Reworking a small helical binder against a DUF6884 domain protein

The target was a DUF6884 domain-containing protein from Capnocytophaga sp. oral taxon 336, possibly one domain of the full protein. The binder was a minibinder of 67 residues. Structures and outcomes alike were computed by a prediction model, and no experiment has confirmed any of them.

Target sequence: MNCKMRTIVLISCASQKEDSKMEAEKIYKSTLFKKSLAYAKKLKPDAIYILSALHHLLPLDRVTAPYNLTLNTMSKKERTEWGKKVVEQLKQVANLEKDTFVVLAGENYLTPIQSHLKHLELPLKGMKIGERLQFLTNKTA
Starting binder sequence: QDEEFAEFSREELEELREEFNEEYAEQIANMSEEERERPFRRYLRRIQRIAQGGANAQEEDAELFQN

Here is the predicted structure of the unmutated complex.
């Protein structure tokens, strides 16, 4: 494992997807997702991953078929099991003790993984959805 | 009508409705749920404009509730 400290951005997926398989970064229709991704790229991080309800930790360029699954309708137990799988995948691509994780995700996606991330930044914390959209739009102008 | 706002997930629409109800509680206090739908849809259109780099979220509150 590389001892270098990195900045990794995690963005939760959206429920609505395009109608055909394509790269993961292009398949989600949500304006909030698109704005979050644009902001993440402006941070020039070492990596960006999507937190996918179905695929767990999902690279931006992975070709993905549309799917209809969201953590928001899962039980707490199901979200916890989902989080364990995400953490296992993160251990393969990151240092959970030393790397900084910038998370652009709702509570249901954040809570199951939060305790495993030593250095966590939450730029959208406390913002209502309109405030998030305004913030992200201003930051990516 | 739901198709007009298809860019918002069900979760995002629920959050936006909660935010609308909190922000405009006094204006909607005497409205039924059905009556609140028209100003709520106008609120959603404002959010779409904000997302396109246009309007401020608090701009033109009066338009939400005009007939």
């Amino acid at each position: 494992m590389n001892c270098k400290m990195r900045t990794i951005v995690l963005i939760s997926c959206a429920s609505q997807k395009e109608d055909s398989k394509m790269e993961a970064e292009k398949i989600y229709k949500s304006t909030l997702f698109k704005k979050s991704l644009a902001y993440a790229k402006k941070l020039k991080p070492d990596a960006i991953y999507i937190l996918s309800a179905l695929h767990h930790l999902l690279p931006l360029d992975r070709v993905t078929a549309p799917y209809n699954l969201t953590l928001n309708t899962m039980s707490k137990k199901e979200r916890t099991e989902w989080g364990k799988k995400v953490v296992e995948q993160l251990k393969q691509v990151a240092n959970l003790e030393k790397d900084t994780f910038v998370v652009l995700a709702g509570e249901n996606y954040l809570t199951p993984i939060q305790s495993h991330l030593k250095h966590l930044e939450l730029p959208l914390k406390g913002m209502k959805i309109g405030e998030r959209l305004q913030f992200l739009t201003n930051k990516t102008a | 009508q739901d198709e007009e706002f298809a860019e918002f997930s069900r979760e995002e629409l629920e959050e936006l409705r909660e935010e609308f109800n909190e922000e405009y509680a006094e204006q909607i206090a005497n409205m039924s749920e059905e009556e609140r739908e028209r100003p709520f849809r106008r609120y959603l259109r404002r959010i779409q404009r904000i997302a396109q780099g246009g309007a401020n979220a608090q701009e033109e509150d009066a338009e939400l509730f005009q007939n």

The starting design laid two helices and some loop residues against the target. On the binder's first helix, Glu12 hydrogen-bonded to target Ser30 and, with Leu16 and Glu19, lay against target Ile129. Glu19 also touched Lys128, and its side chain hydrogen-bonded to the backbone of Ile129. Glu15 formed a salt bridge with Arg132, and Glu11 a hydrogen bond to Thr70. On the second helix, Ile50 rested on target Gln134, while the backbone of Ala51 hydrogen-bonded to Lys35. In the loop before the first helix, Glu7 hydrogen-bonded to Thr31. This design was the first template, the name used here for the best design so far.

The first trial made one replacement on helix 1, L16F. It was computed to be unfavorable, so the template stayed as it was. Leu16 had rested against target Ile129, but the model could not place Phe16 reliably. The larger aromatic ring may not have been accommodated in this setting.

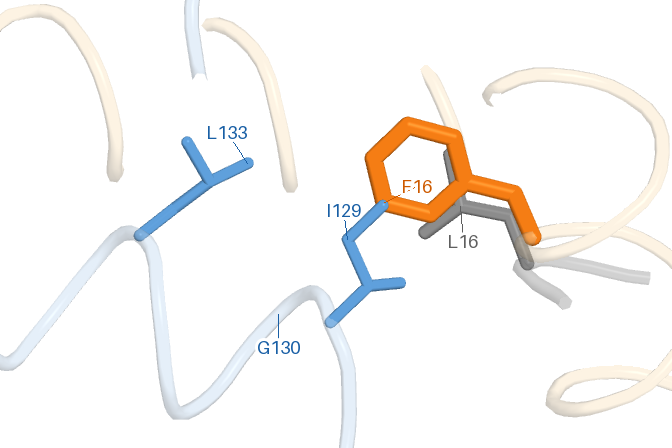
Close-up of L16F, with the old side chain gray, the new one orange and the target's Ile129, Gly130 and Leu133 blue. These views use one predicted model apiece and draw its polar contacts as dashes; the text goes by what most predictions agree on, which may be fewer bonds.

The next trial paired I50A on helix 2 with A57S in the loop after it. The pair ranked level with the template, which was kept. Ala50 still lay against target Gln134, whereas Ser57 lost the slight contact Ala57 had made there. The binder also shifted: Glu12 gained a side-chain hydrogen bond to the backbone of Thr31, while Glu11 lost its bond to Thr70 and Glu15 its salt bridge with Arg132. These gains and losses may have offset one another.

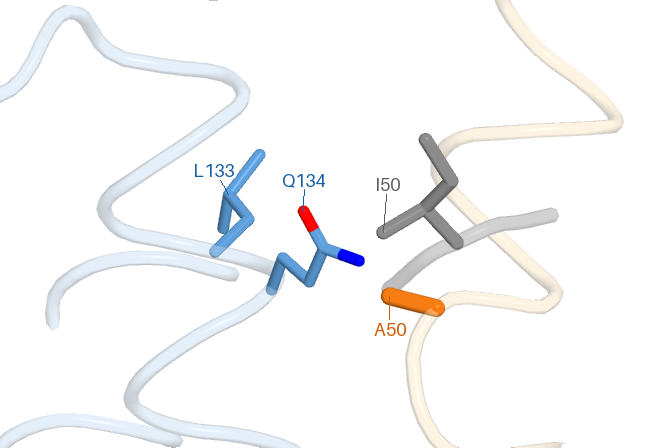
Close-up of I50A beside target residues Leu133 and Gln134.

R10H on helix 1 and A51Q on helix 2 were then tried together. The modelled interface deteriorated, and the template was unchanged. Arg10 had made only marginal contact with target Ser15, while Ala51 had offered its backbone to Lys35. Neither new side chain was placed with confidence. Glutamine is much bulkier than alanine and may have crowded the second helix, though the trial does not separate the two replacements.

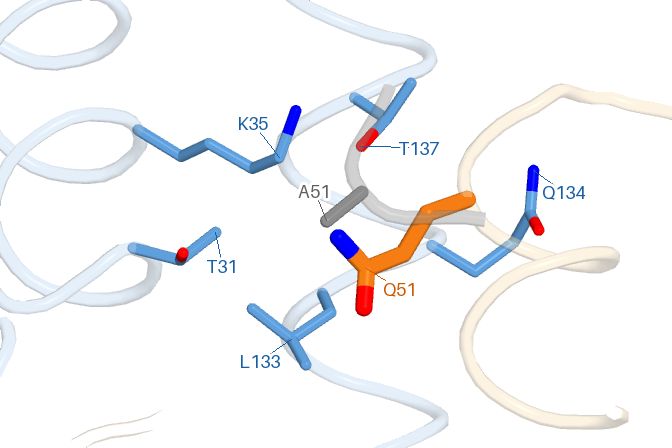
Close-up of A51Q with target residues Thr31, Lys35, Leu133, Gln134 and Thr137.

A further trial combined F8M in the first loop, R10H on helix 1 and I50V on helix 2. It was predicted to bind more weakly, and the template was retained. Phe8 had grazed target Gln16, Arg10 had grazed Ser15, and Ile50 had rested on Gln134. No dependable position emerged for the new residues, so the contacts do not show which replacement mattered.

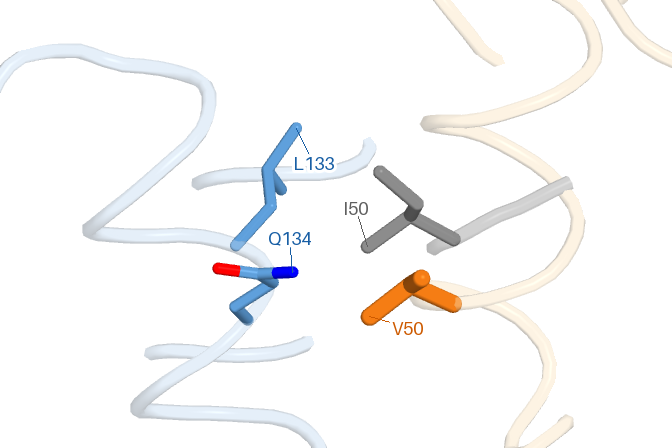
Close-up of I50V beside target residues Leu133 and Gln134.

In the following trial, A6I in the first loop accompanied E12D on helix 1. This version was expected to be a weaker binder and was not carried forward. Ala6 had only brushed target Gln16, but Glu12 had hydrogen-bonded to Ser30 and lain against Ile129. The variant's pose was too uncertain to compare contacts. Aspartate keeps the negative charge on a shorter side chain, so reduced reach is one possible reason.

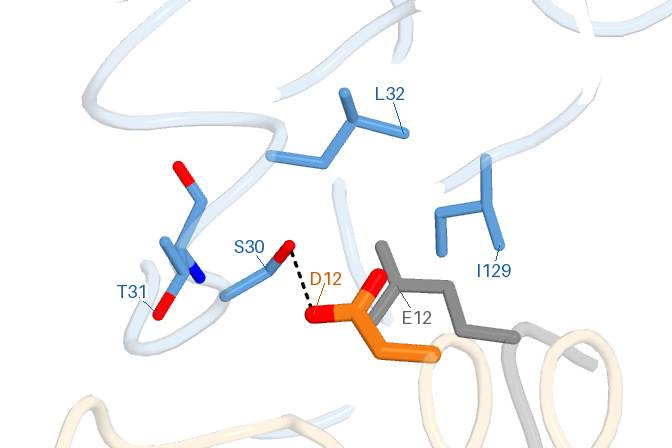
Close-up of E12D with target residues Ser30, Thr31, Leu32 and Ile129.

Next came E22K on helix 1 with I47A on helix 2. The pair ranked lower, leaving the template in place. Glu22 had sat at the fringe of target Lys128, and Ile47 had lightly touched Gly130 and Leu133. The model gave no firm placement for either new residue. Putting a lysine near Lys128 swaps opposite charges for like ones, which may have contributed, but the loss of bulk at position 47 cannot be ruled out.

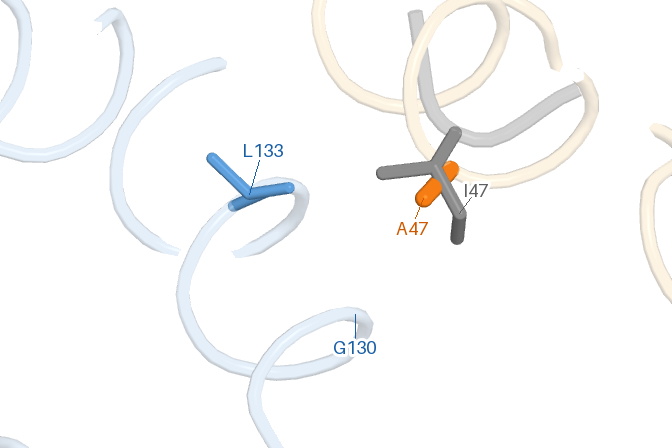
Close-up of I47A beside target residues Gly130 and Leu133.

L16F returned in the next trial, this time with A57L in the loop after helix 2. The modelled interface improved, and both replacements entered the template. Phe16 lay against target Ile129, as Leu16 had. Leu57 did more than Ala57, resting on Gly130 and Glu131 while its backbone hydrogen-bonded to Gln134. The larger hydrophobic side chain at 57 probably helped, since L16F alone had been unfavorable, but A57L was not tested alone.

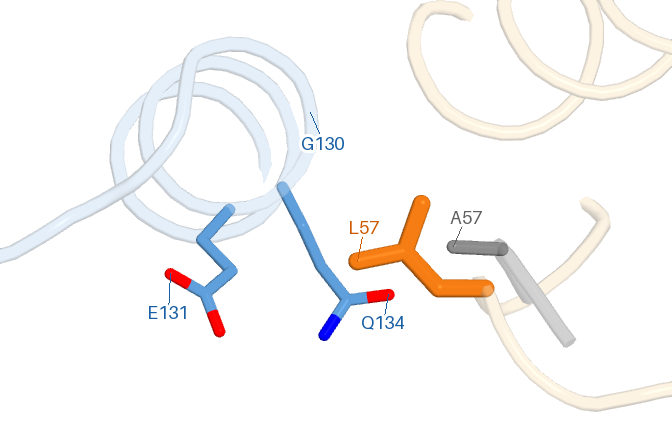
Close-up of A57L with target residues Gly130, Glu131 and Gln134.

On this new template, E12I on helix 1 was joined by I47V and A51K on helix 2. The group was computed to be strongly unfavorable and was dropped. Glu12 had hydrogen-bonded to target Ser30 and touched Leu32 and Ile129, Ile47 had skimmed Leu133, and Ala51 had lain against Leu133 with its backbone bonded to Lys35. None of the replacements was placed reliably. Isoleucine cannot make a side-chain hydrogen bond as Glu12 did, a plausible part of the loss.

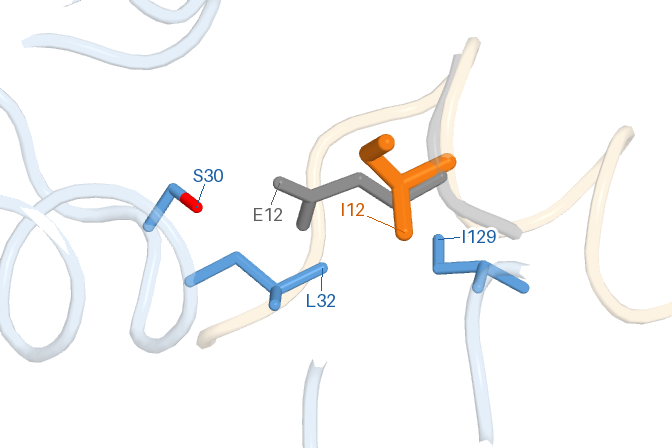
Close-up of E12I, laid onto the earlier design's pose, with target residues Ser30, Leu32 and Ile129.

The next trial made L57A and E60D, both in the loop after helix 2. It was predicted to bind much more weakly, so Leu57 and Glu60 stayed. Leu57 had been resting on target Gly130 and Glu131, with its backbone bonded to Gln134; Glu60 had no steady contact. The new pose was not trustworthy. Losing leucine's hydrophobic bulk may account for much of the drop, although E60D was not isolated.

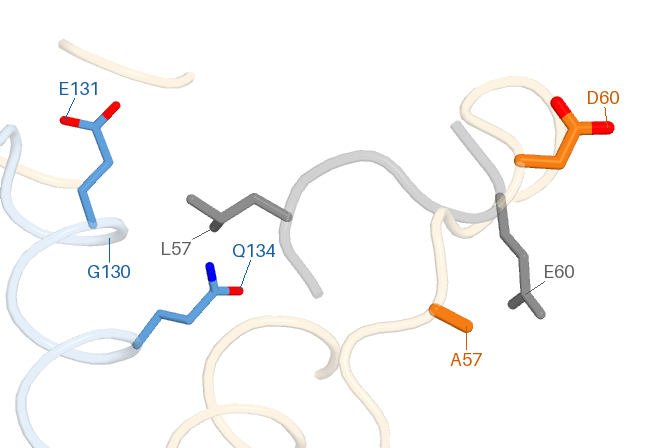
Close-up of L57A and E60D, laid onto the earlier design's pose, with target residues Gly130, Glu131 and Gln134.

E11A on helix 1 was then combined with A55P and N56P in the later loop. The trio ranked far lower, and the template was untouched. In this template Glu11 had hydrogen-bonded to target Ser15, while Ala55 and Asn56 had made faint contact with Gln134. The variant could not be positioned confidently. Proline restricts the backbone, so two in a row may have disturbed the loop, but removing Glu11's side chain could also have contributed.

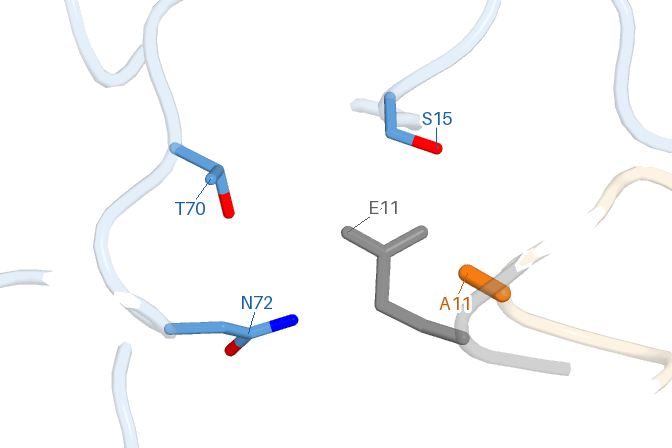
Close-up of E11A with target residues Ser15, Thr70 and Asn72.

A single replacement, L57K, followed in the same loop. It was expected to be a weaker binder, and Leu57 was kept. Lys57 held no steady contact with the target, losing leucine's contacts with Gly130 and Glu131 and the backbone hydrogen bond to Gln134. A charged side chain is probably less suited than leucine to the close packing seen here.

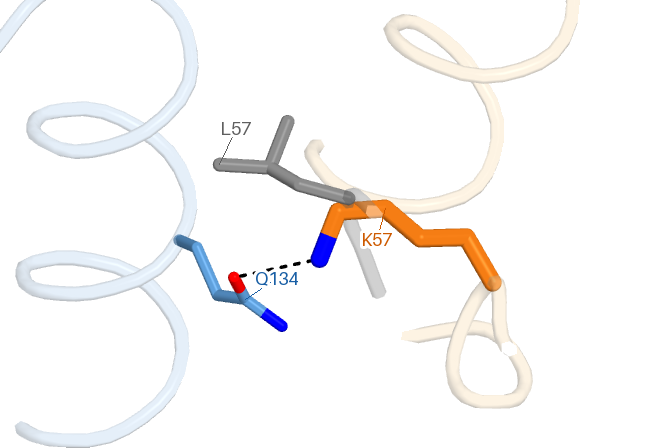
Close-up of L57K, with the old binder laid onto the new pose, beside target residue Gln134.

Attention moved to helix 1 with E19Y, made alone. It was computed to be highly unfavorable, and Glu19 remained in the template. Glu19 had lain against target Lys128 and Ile129, with its side chain hydrogen-bonded to the backbone of Ile129. Tyr19 had no reliable placement. It lacks glutamate's negative charge, which may have suited the neighborhood of Lys128.

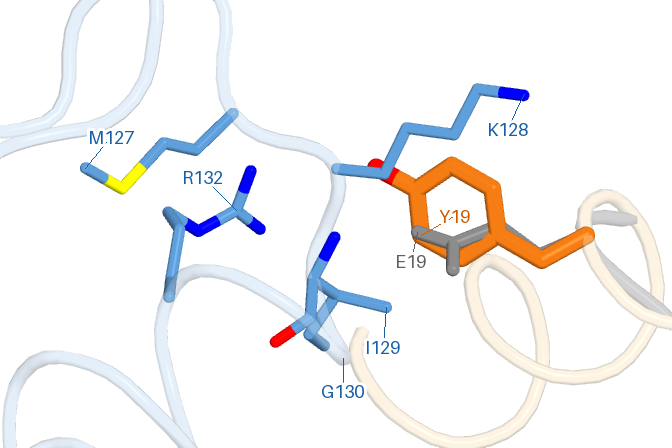
Close-up of E19Y, laid onto the earlier design's pose, with target residues Met127, Lys128, Ile129, Gly130 and Arg132.

Position 19 changed again in a trial pairing E19Q with G53S, the latter in the loop after helix 2. The modelled interface deteriorated sharply, so neither was adopted. Gly53 had made only slight contact with target Thr137, whereas Glu19 had the fuller set of contacts just described. Glutamine is close to glutamate in size but uncharged, so lost charge is again a possible reason. The uncertain pose and the second replacement prevent a firmer conclusion.

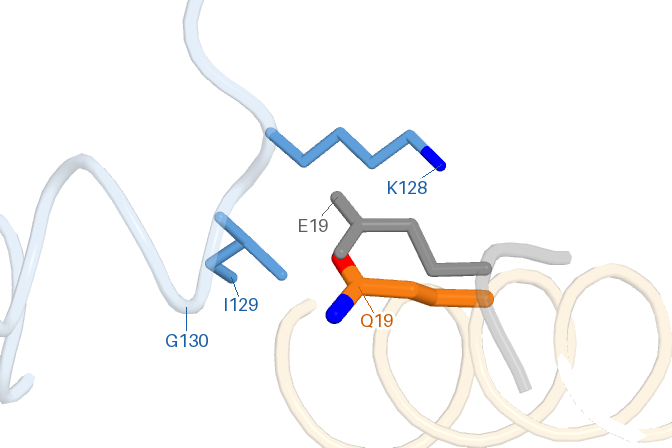
Close-up of E19Q with target residues Lys128, Ile129 and Gly130.

Another trial brought together E7Q in the first loop, E19F on helix 1 and Q66A near the binder's end. The combination ranked far lower and was set aside. Glu7 had lain against target Thr31 and bonded to it through both backbone and side chain; Glu19 had engaged Lys128 and Ile129; Gln66 had no steady contact. The new residues could not be placed with any certainty. Phenylalanine offers neither charge nor a side-chain hydrogen bond at 19, which may have hurt, but E7Q could also have played a part.

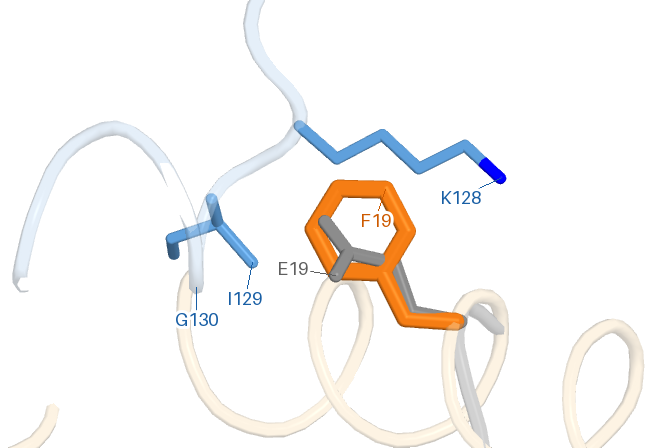
Close-up of E19F, laid onto the earlier design's pose, with target residues Lys128, Ile129 and Gly130.

I47M, on helix 2, was tried alone. It was predicted to bind much more tightly, and Met47 joined Phe16 and Leu57 in the template. Its own contacts were light: Ile47 had skimmed target Leu133, and Met47 touched Gly130 as well. Nearby, Ile50 now lay against Leu133 and Leu57 against Gln134. Methionine's long, flexible side chain may have let these neighbors settle better, though such modest changes do not fully explain so large a predicted gain.

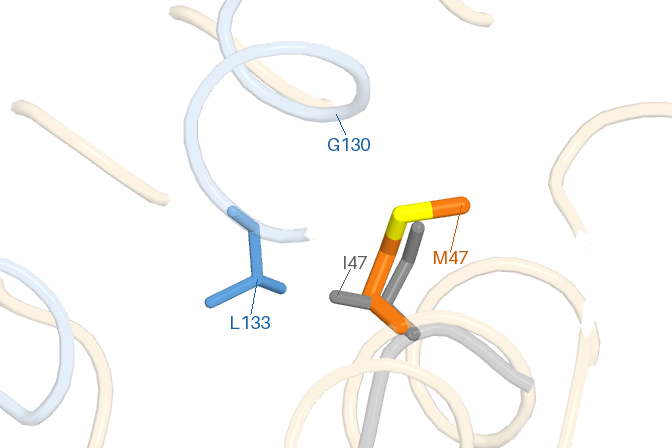
Close-up of I47M beside target residues Gly130 and Leu133.

The next trial set E7R in the first loop, R10F on helix 1 and G53V in the later loop. It was computed to be unfavorable, leaving the template as it stood. Arg7 kept the backbone-to-backbone hydrogen bond with target Thr31 but lost Glu7's side-chain bond and packing there. Phe10 still only grazed Ser15, Val53 lost Gly53's slight contact with Thr137, and Leu57 lost its backbone bond to Gln134. The poorer contacts at Thr31 and Gln134 fit the result, without assigning it to one replacement.

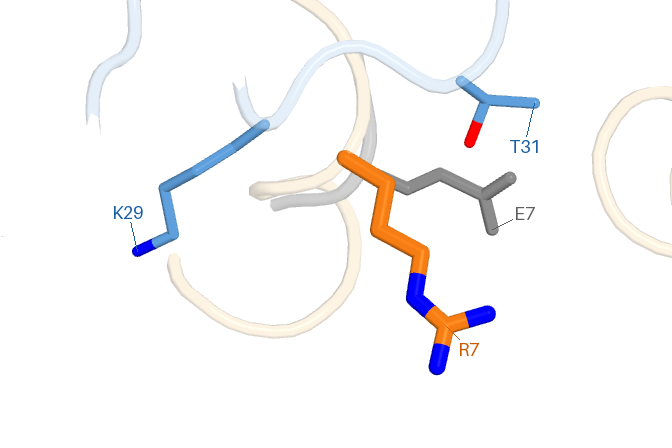
Close-up of E7R with target residues Lys29 and Thr31.

E12A and E19K, both on helix 1, were tested together. The pair was expected to be a far weaker binder, and both glutamates were retained. Glu12 had hydrogen-bonded to target Ser30 and touched Leu32 and Ile129; Glu19 had engaged Lys128 and Ile129. No confident arrangement was found for the variant. Lysine at 19 would face Lys128 with a like charge, a likely handicap, while alanine at 12 removed the group that bonded to Ser30.

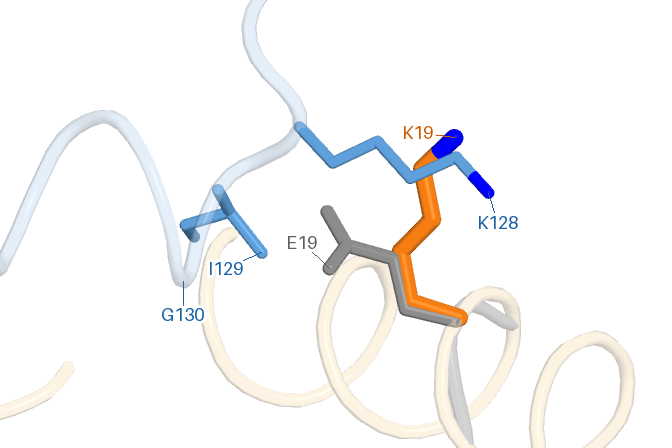
Close-up of E19K, laid onto the earlier design's pose, with target residues Lys128, Ile129 and Gly130.

F16L then restored the original leucine on helix 1, with Leu57 and Met47 still present. It ranked lower, so Phe16 was kept. Leu16 still lay against target Ile129. Ala51 gained a backbone hydrogen bond to Thr137 but lost its packing against Leu133. Phenylalanine's larger hydrophobic surface may have been the better match in this setting.

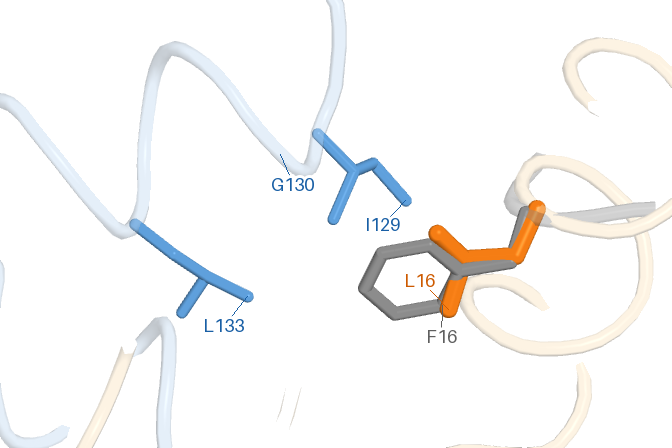
Close-up of F16L with target residues Ile129, Gly130 and Leu133.

The trial after that joined E19Y on helix 1 with Q48M on helix 2 and A55G in the loop beyond. The trio was predicted to bind more tightly, and all three replacements entered the template. Tyr19 kept contact with target Lys128 but lost Glu19's packing against Ile129 and the hydrogen bond to its backbone. Met48, like Gln48, had no steady contact, Gly55 still only grazed Gln134, and Glu12 no longer lay against Ile129. The contacts therefore do not explain the gain. E19Y had failed alone before Met47 was present, so its effect appears to depend on context.

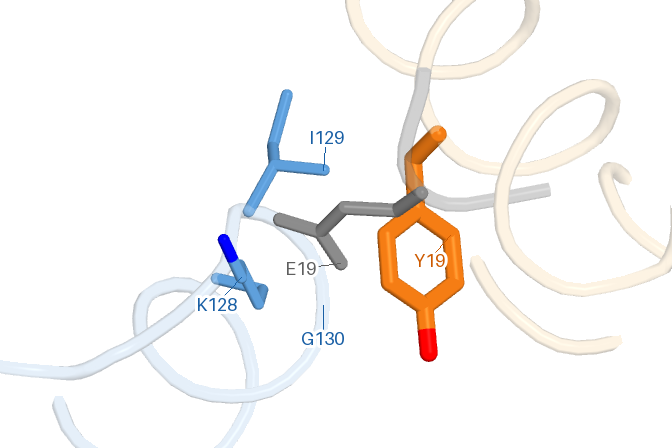
Close-up of E19Y with target residues Lys128, Ile129 and Gly130.

No further trial followed, so this template was the overall best. It carried L16F, E19Y, I47M, Q48M, A55G and A57L, and was predicted to bind far more tightly than the starting design.

Final binder sequence: QDEEFAEFSREELEEFREYFNEEYAEQIANMSEEERERPFRRYLRRMMRIAQGGGNLQEEDAELFQN

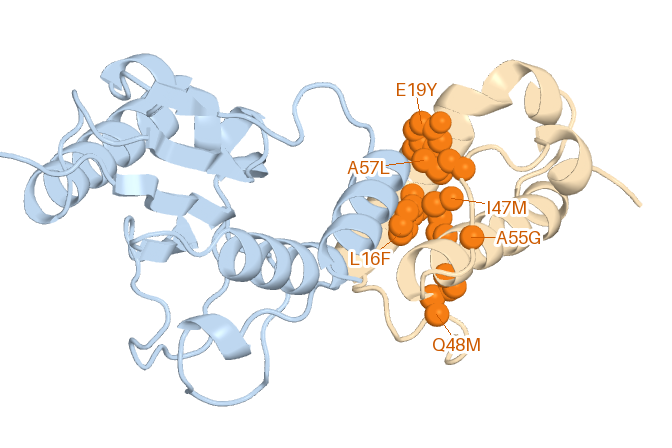
The whole final complex, with the target pale blue, the binder pale orange and the side chains that differ from the start shown as orange spheres.

For this target, the predictions favor a hydrophobic patch flanked by acidic and polar contacts. Position 16 needs a large hydrophobic side chain against target Ile129; phenylalanine was preferred to leucine once Leu57 and Met47 were present, but not in the starting design. Position 57 favors leucine against Gly130, Glu131 and Gln134. Lysine was worse there on its own, and a return to alanine was much worse alongside E60D. Position 47 favors methionine, the clearest single improvement; alanine and valine appeared only in unfavorable combinations.

Glutamate is the safer choice at position 12, where it meets Ser30, Thr31 and Leu32, and at position 7, beside Thr31. Every alternative tried at either site ranked lower, though always with other replacements. Glu15, which pairs with Arg132, was never changed, but its charge suits that partner. Position 51 is best left small, since glutamine and lysine both appeared in poorer groups. Position 50 lies against Leu133 and Gln134 in the final model; isoleucine is a reasonable default, although alanine was tolerated alongside A57S.

Position 19 calls for the most caution. Tyrosine was favored only together with Q48M and A55G, on a template already holding Met47, and was strongly unfavorable alone before that. Glutamine, phenylalanine and lysine there all belonged to much poorer combinations. The predictions also advise against a charged side chain at 57 and, more tentatively, against adding positive charge near Lys128 or prolines at 55 and 56.